# Tuning an antibody Fv against a fungal bZIP protein

The target, a BZIP domain-containing protein from Sordariomycetes: MNQSTQALQKRLSEAIAEHGKKQEELNEILEFLETIDNADLDQMSGSASSARNRRRKAKTQTVRDEKDRYEKKRDDLEVAMARMLEKIYEIKEALNSEAH

The starting Fv, numbered sequentially along its heavy (H:) and light (L:) chains: VH: QVQLKQSGPGLVQPSQSLSITCTVSGFSLTSYNVHWVRQSPGKGLEWLGVIKSDGITVYNTPFTSRLSINKDNSKSQVFFKMNSLQSNDTAIYYCARGGPNYSSYFDYWGQGTLVTVSA VL: DILLTQSPVILSVSPGERVSFSCRASQSIFFALHWYQQRTNGSPRLLIKYVIQLEDGIPSRFSGSGSGTDFTLSINSVESEDIADYYCQQEKRRPYTFGAGTKLELK

Structure prediction before any mutation:
Amino acid sequence: MNQSTQALQKRLSEAIAEHGKKQEELNEILEFLETIDNADLDQMSGSASSARNRRRKAKTQTVRDEKDRYEKKRDDLEVAMARMLEKIYEIKEALNSEAH
Amino acid sequence: QVQLKQSGPGLVQPSQSLSITCTVSGFSLTSYNVHWVRQSPGKGLEWLGVIKSDGITVYNTPFTSRLSINKDNSKSQVFFKMNSLQSNDTAIYYCARGGPNYSSYFDYWGQGTLVTVSA
Amino acid sequence: DILLTQSPVILSVSPGERVSFSCRASQSIFFALHWYQQRTNGSPRLLIKYVIQLEDGIPSRFSGSGSGTDFTLSINSVESEDIADYYCQQEKRRPYTFGAGTKLELK
Repeated sequence: MNQSTQALQKRLSEAIAEHGKKQEELNEILEFLETIDNADLDQMSGSASSARNRRRKAKTQTVRDEKDRYEKKRDDLEVAMARMLEKIYEIKEALNSEAH
Repeated sequence: QVQLKQSGPGLVQPSQSLSITCTVSGFSLTSYNVHWVRQSPGKGLEWLGVIKSDGITVYNTPFTSRLSINKDNSKSQVFFKMNSLQSNDTAIYYCARGGPNYSSYFDYWGQGTLVTVSA
Repeated sequence: DILLTQSPVILSVSPGERVSFSCRASQSIFFALHWYQQRTNGSPRLLIKYVIQLEDGIPSRFSGSGSGTDFTLSINSVESEDIADYYCQQEKRRPYTFGAGTKLELK
């Protein structure tokens, strides 16, 4: 195997490993978002107090802000991973051309 | 060595209940999710539900009224119960481990439990 | 629910040939697609996760490609032990769904 092919194979292995690490990060974000979606903060009712209602509404807004932040993280990460996948396919195509 | 061993099998009469125990080894039920999947000639592979490492369950919508998944972490056992079986519930039932880091690919599977519901 | 359509239903090949299995999703699943092998009387066996990641212990003759809605599993030189059914599965949205499978057989 010549040095050019060895370099491409190393780049491919590193790119797949990095994509795997990003997938692990994405999975943690998705689990967090599912936990928020399963929680029904609007149905957590105290039976009477205006102070409890204000606290519940403030807690609900904080959860929505966290959800928005994690959805942004998810979207950005998915874009980055799509770019990584394109690079992986370019390296695979270059390796196929070197074999011929 | 990761293993999932299933109890079974059953010839089940219509309207009766199915119970399967999945005994796991080589990993902790507090660290991995366990899923249930069945395979039938009519619908192929069909995801039924999951019990998560924290004990939360999620069921595929058609089964929510008759499926119950529980576990005993100290005994390394997951319990699958489905009520009101009919002939179209005839299938091989599998327990399967979800991948690490909350992944829902299924990296280890039980041997399967053939369940036949008589007509 | 996300529908996965596998084609063809049956692939007939000779040992040493390259084969490809198609899986098409009814909506984008990005790269949340996995491949399984199932031999006669066996349980499914994970081959590839997240389109491109070969599971430990799986021979390097297996590879995956695709994104979005169009995915391919390839075997670059079929061996007799590869005779099995092959399934794709999506993890993008619950309920997780499987394709109907492609049977690989020898001529």

All structures and binding outcomes here are predictions, with no affinity measurements behind them.

## 1. L:F30W

What happens when a CDR-L1 phenylalanine grows into tryptophan? The variant is predicted to bind far more weakly than the starting design, our first baseline. L:F30 rests against target E78, but with tryptophan the complex cannot be modelled reliably. The larger ring may be hard to accommodate in this design, though no contact shows why.

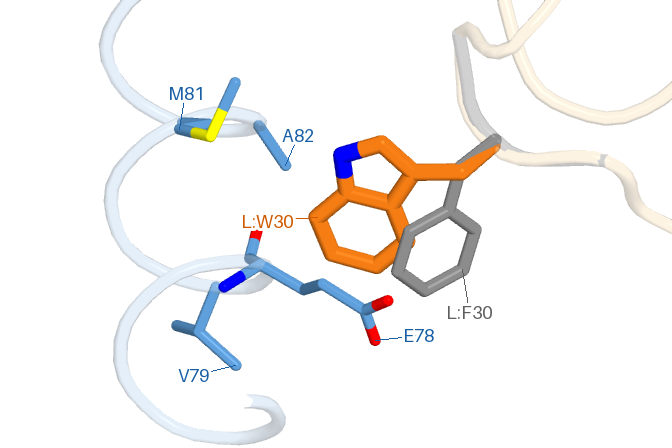
L:F30W, overlaid on the baseline pose near target E78, V79, M81 and A82, with the old side chain gray, the new one orange and target residues blue. Here and below, any dashes link polar atoms that lie close in one sampled model; some don't hold up in repeat predictions, and the text doesn't count them.

## 2. H:S103Y

Can tyrosine stand in for serine in CDR-H3? The substitution is predicted to be strongly deleterious. H:S103 hydrogen-bonds to target N27, whereas the variant finds no dependable binding mode. Tyrosine also has a hydroxyl, but holds it much farther from the backbone, probably too far for the same bond.

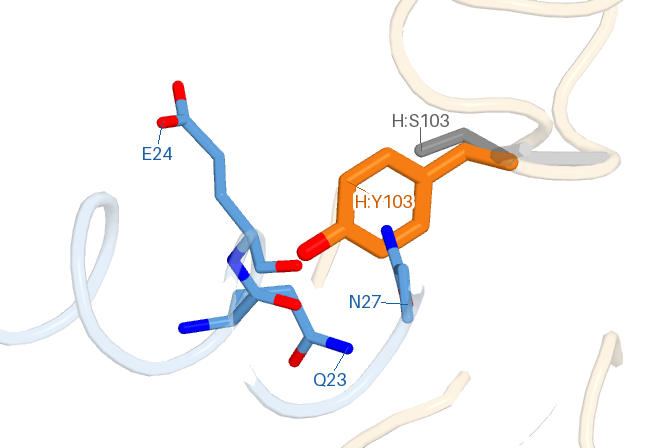
H:S103Y, overlaid on the baseline pose near target Q23, E24 and N27.

## 3. L:F30G/L:R94W

How does glycine in CDR-L1 fare alongside tryptophan in CDR-L3? The pair is far inferior by the score. It removes both the ring lying on target E78 and the salt bridge from L:R94 to target E34, and the Fv's placement becomes uncertain. Either substitution could be responsible.

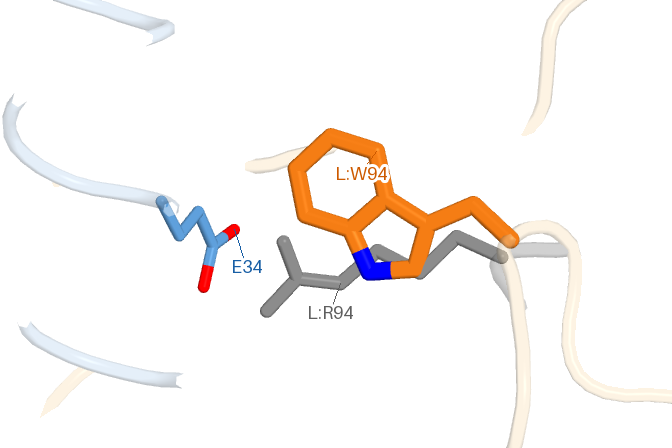
L:R94W, overlaid on the baseline pose near target E34.

## 4. H:K52Y

What if a CDR-H2 lysine becomes tyrosine? This is expected to reduce affinity sharply. H:K52 forms salt bridges with target E31 and E34, and the variant yields no trustworthy complex. A neutral, bulky ring plausibly suits this acidic patch less well than a flexible cation.

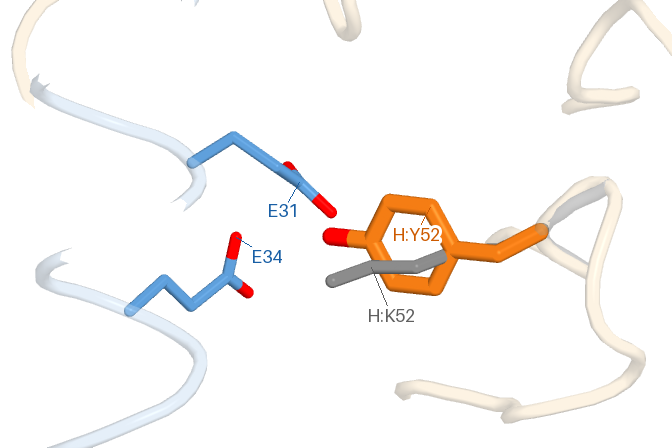
H:K52Y, overlaid on the baseline pose near target E31 and E34.

## 5. H:K52Q/L:F31L

Do glutamine in CDR-H2 and leucine in CDR-L1 work together? The variant is predicted to bind much more weakly. Glutamine cannot form the salt bridges of H:K52, and leucine offers less surface than L:F31, which lies against target M81. With two changes and no reliable model, the cost cannot be apportioned.

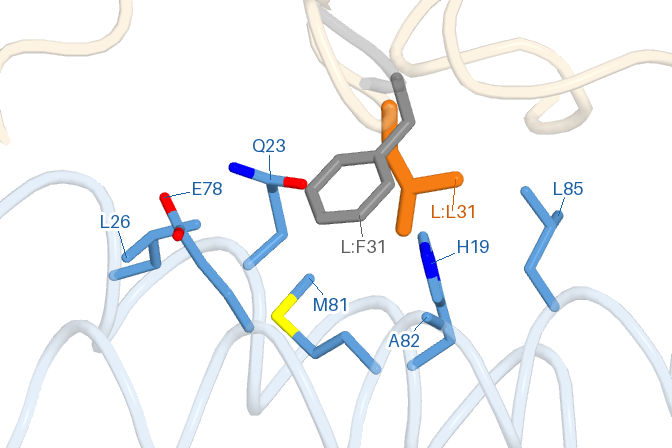
L:F31L, with target H19, Q23, L26, E78, M81, A82 and L85.

## 6. L:R94V

What does valine do in place of a CDR-L3 arginine? It is predicted to be highly deleterious. Short and nonpolar, valine cannot pair with target E34 as L:R94 does, and no convincing pose emerges. The starting design may depend on that ion pair, or may tolerate a greasy side chain here poorly.

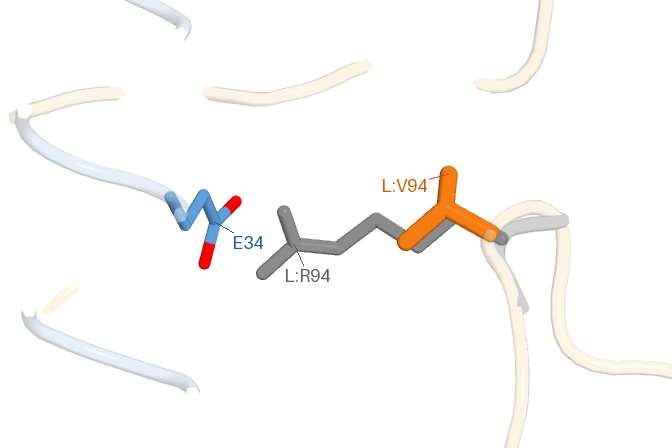
L:R94V, overlaid on the baseline pose near target E34.

## 7. L:K92R

Does it matter which cation sits at this CDR-L3 position? Arginine is expected to enhance affinity, and the variant becomes the baseline. The salt bridge to target E78 persists, while H:Y102, already against target E31, now also meets target N27. Arginine's broad guanidinium group can make two hydrogen bonds to a carboxylate, which may steady the interface.

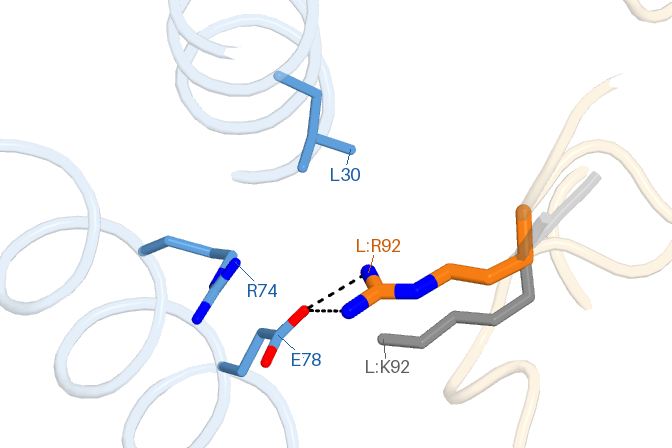
L:K92R, with target L30, R74 and E78.

## 8. L:R94T

How does the new baseline respond to threonine in CDR-L3? The substitution is predicted to be neutral and is not kept. The salt bridge to target E34 gives way to a glancing contact, so that bridge appears dispensable here. The contrast with the similarly sized valine could reflect threonine's hydroxyl or the presence of L:R92.

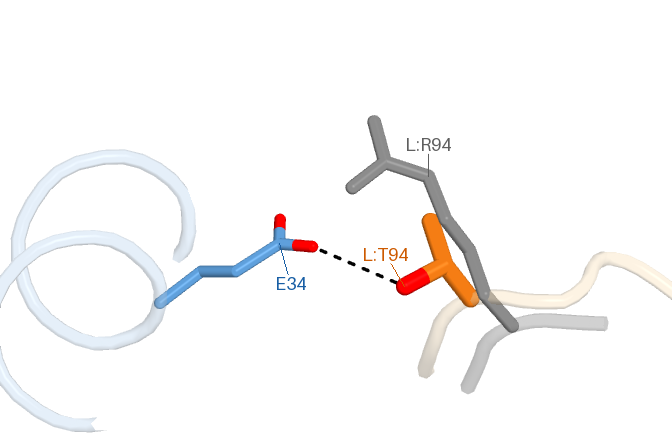
L:R94T, with target E34.

## 9. L:Y50N

Can asparagine replace tyrosine in CDR-L2? The variant is far inferior by the score. L:Y50 does two jobs, packing against target Q23 and hydrogen-bonding to target N27, and without it the binding mode is unresolved. Asparagine can make hydrogen bonds, but probably lacks the necessary reach and flat surface.

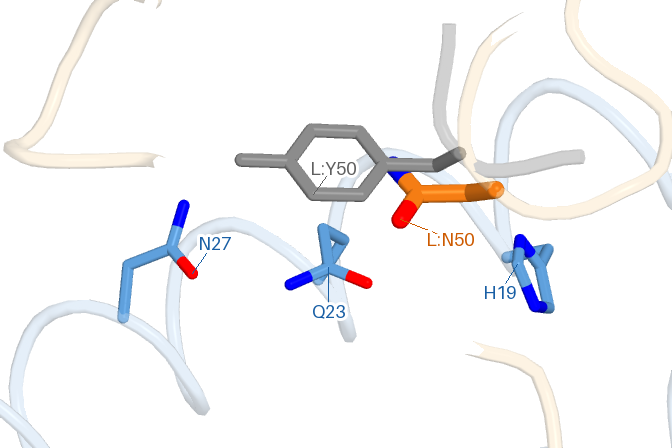
L:Y50N, with target H19, Q23 and N27.

## 10. L:F30W

What does tryptophan in CDR-L1 do now that L:R92 is present? It is predicted to be beneficial and joins the baseline. The new ring lies against target E78, as phenylalanine did, and L:I52 adds target I16 to its contacts with target L85, I88 and Y89.

Only L:K92R separates this variant from that of trial 1. Since L:30 and L:92 both contact target E78, arginine may help seat the larger ring, although the contacts do not establish this. A substitution's predicted effect can depend on its background.

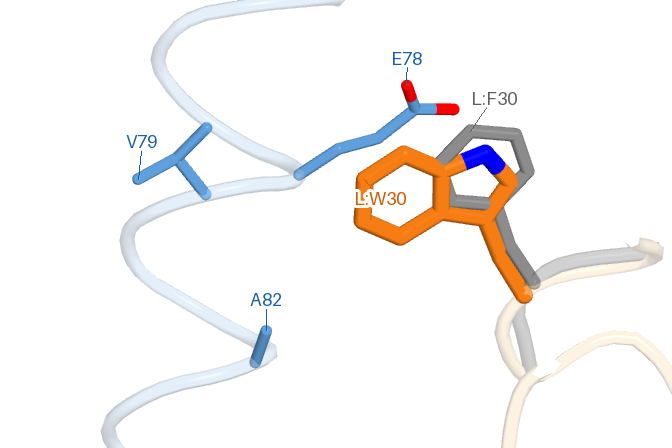
L:F30W, with target E78, V79 and A82.

## 11. L:W30E/L:Y50N

What follows when two light-chain aromatics become small polar residues? The pair is expected to reduce affinity greatly. The model no longer settles on a credible complex. Glutamate would put a negative charge beside target E78, while asparagine removes the ring at target Q23 and N27. L:Y50N alone was already costly in trial 9, so the glutamate's own effect is unknown.

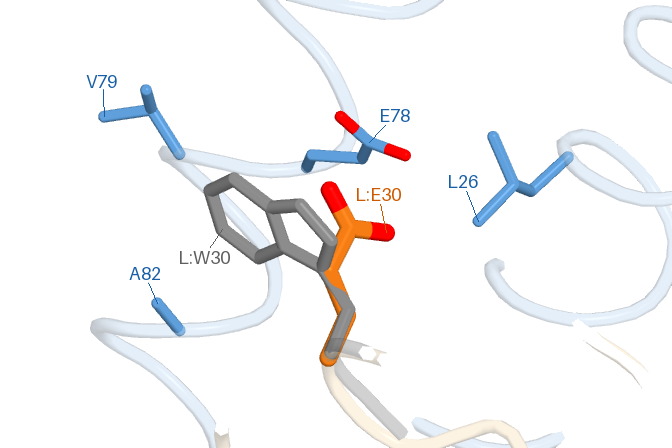
L:W30E, overlaid on the baseline pose near target L26, E78, V79 and A82.

## 12. L:E91Q

What comes of turning a CDR-L3 glutamate into its amide? The variant is predicted to bind more tightly and becomes the baseline. L:E91 has no consistent target contact, and glutamine only grazes target N27. Elsewhere, H:N101 gains a hydrogen bond to target E24, and L:R92 packs against target L30. Removing a negative charge near this glutamate-rich surface may let the loops settle closer.

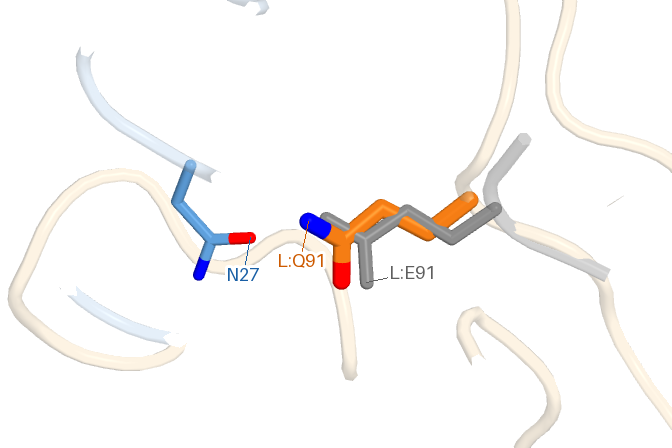
L:E91Q, with target N27.

## 13. L:V51L/L:R94K

How do two conservative substitutions, in CDR-L2 and CDR-L3, combine? The pair is superior by the score, and both are carried forward. Valine at L:51 brushes target Y89, and the longer leucine lightly touches target L85 too. L:R94 has by now formed salt bridges to target E31 and E34 and packs against the latter, whereas lysine keeps only the E34 bridge. These contacts do not clearly explain the gain, and neither substitution can be credited alone.

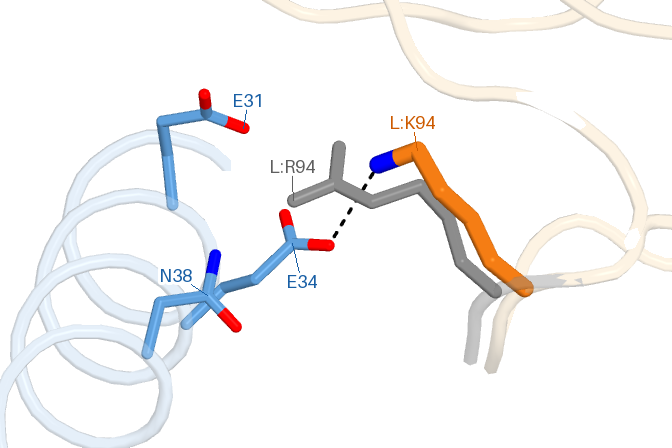
L:R94K, with target E31, E34 and N38.

## 14. H:K52N/H:Y102K

What if CDR-H2 loses a lysine while CDR-H3 gains one? The exchange is predicted to be neutral, so the baseline stands. Asparagine at H:52 loses the salt bridge to target E31 and finds no lasting partner. Lysine at H:102 gives up tyrosine's contact with target N27, still lies along target E28 and E31, and forms its own bridge to E31. One cation may be compensating for the other.

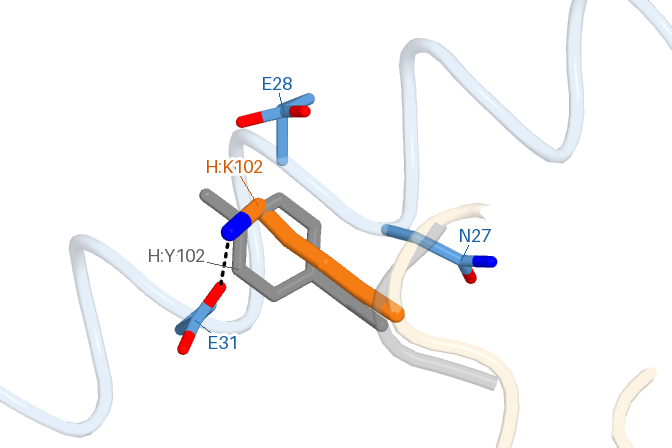
H:Y102K, with target N27, E28 and E31.

## 15. L:R92M

Can methionine, long but uncharged, replace this CDR-L3 arginine? The variant is predicted to bind far more weakly and is set aside. L:R92 packs against target L30 and forms a salt bridge with target E78, despite the like charge of target R74 nearby. Methionine avoids that repulsion but retains only a faint contact with E78. The bridge and packing seem to outweigh the repulsion.

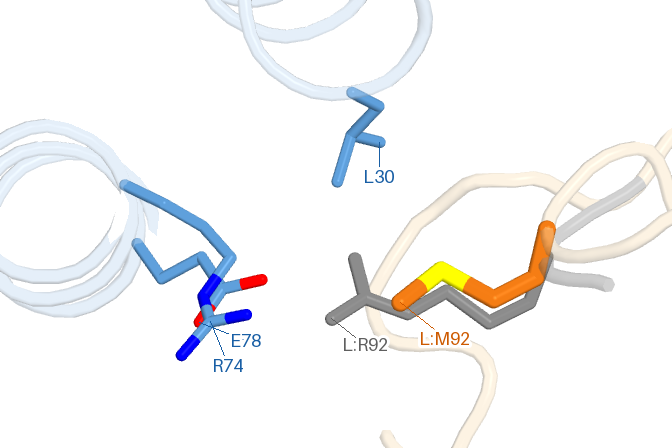
L:R92M, with target L30, R74 and E78.

## What the predictions favor

The best design comes from trial 13 and carries L:F30W/L:V51L/L:E91Q/L:K92R/L:R94K. It is far superior to the start by the score, with a confidently modelled interface.

Its sequence: VH: QVQLKQSGPGLVQPSQSLSITCTVSGFSLTSYNVHWVRQSPGKGLEWLGVIKSDGITVYNTPFTSRLSINKDNSKSQVFFKMNSLQSNDTAIYYCARGGPNYSSYFDYWGQGTLVTVSA VL: DILLTQSPVILSVSPGERVSFSCRASQSIWFALHWYQQRTNGSPRLLIKYLIQLEDGIPSRFSGSGSGTDFTLSINSVESEDIADYYCQQQRRKPYTFGAGTKLELK

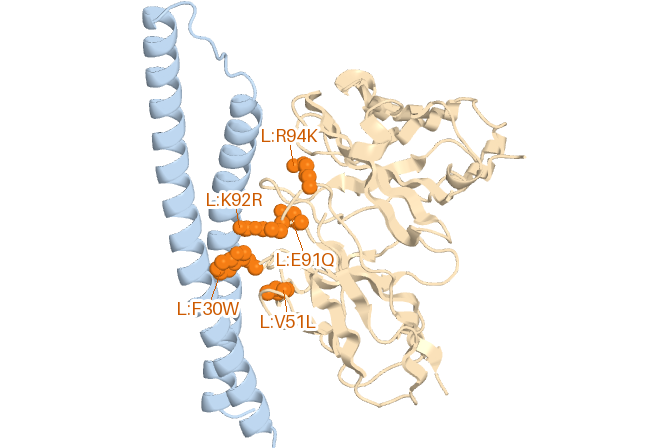
The whole final complex, with the target pale blue, the binder pale orange and side chains that differ from the start as orange spheres.

On this helical target, the predictions favor cations facing the glutamates. Target E78 is best served by arginine at L:92, together with tryptophan at L:30. Target E31 pairs with lysine at H:52, or at H:102 in one variant. Target E34 pairs with lysine at L:94, although threonine is tolerated there in a design with L:R92. Nearby, neutral glutamine is preferred to glutamate at L:91.

Around target Q23, E24 and N27, the models favor well-placed hydrogen bonds from tyrosine L:50, serine H:103 and asparagine H:101. Hydrophobic packing completes the interface: L:F31 covers target H19, M81, A82 and L85, and L:I52 meets target I16, L85, I88 and Y89. The framework backbone at L:G64 and L:G66 hydrogen-bonds to target K92 and Y89, respectively. These packing and framework contacts are modelled, but none is tested in isolation.

The predictions argue against removing the charge at L:92, shrinking L:Y50, or putting tyrosine at H:52 or H:103 or valine at L:94. Those last three were tried only on the starting design, and L:F30W shows that such a verdict can change with the surrounding residues.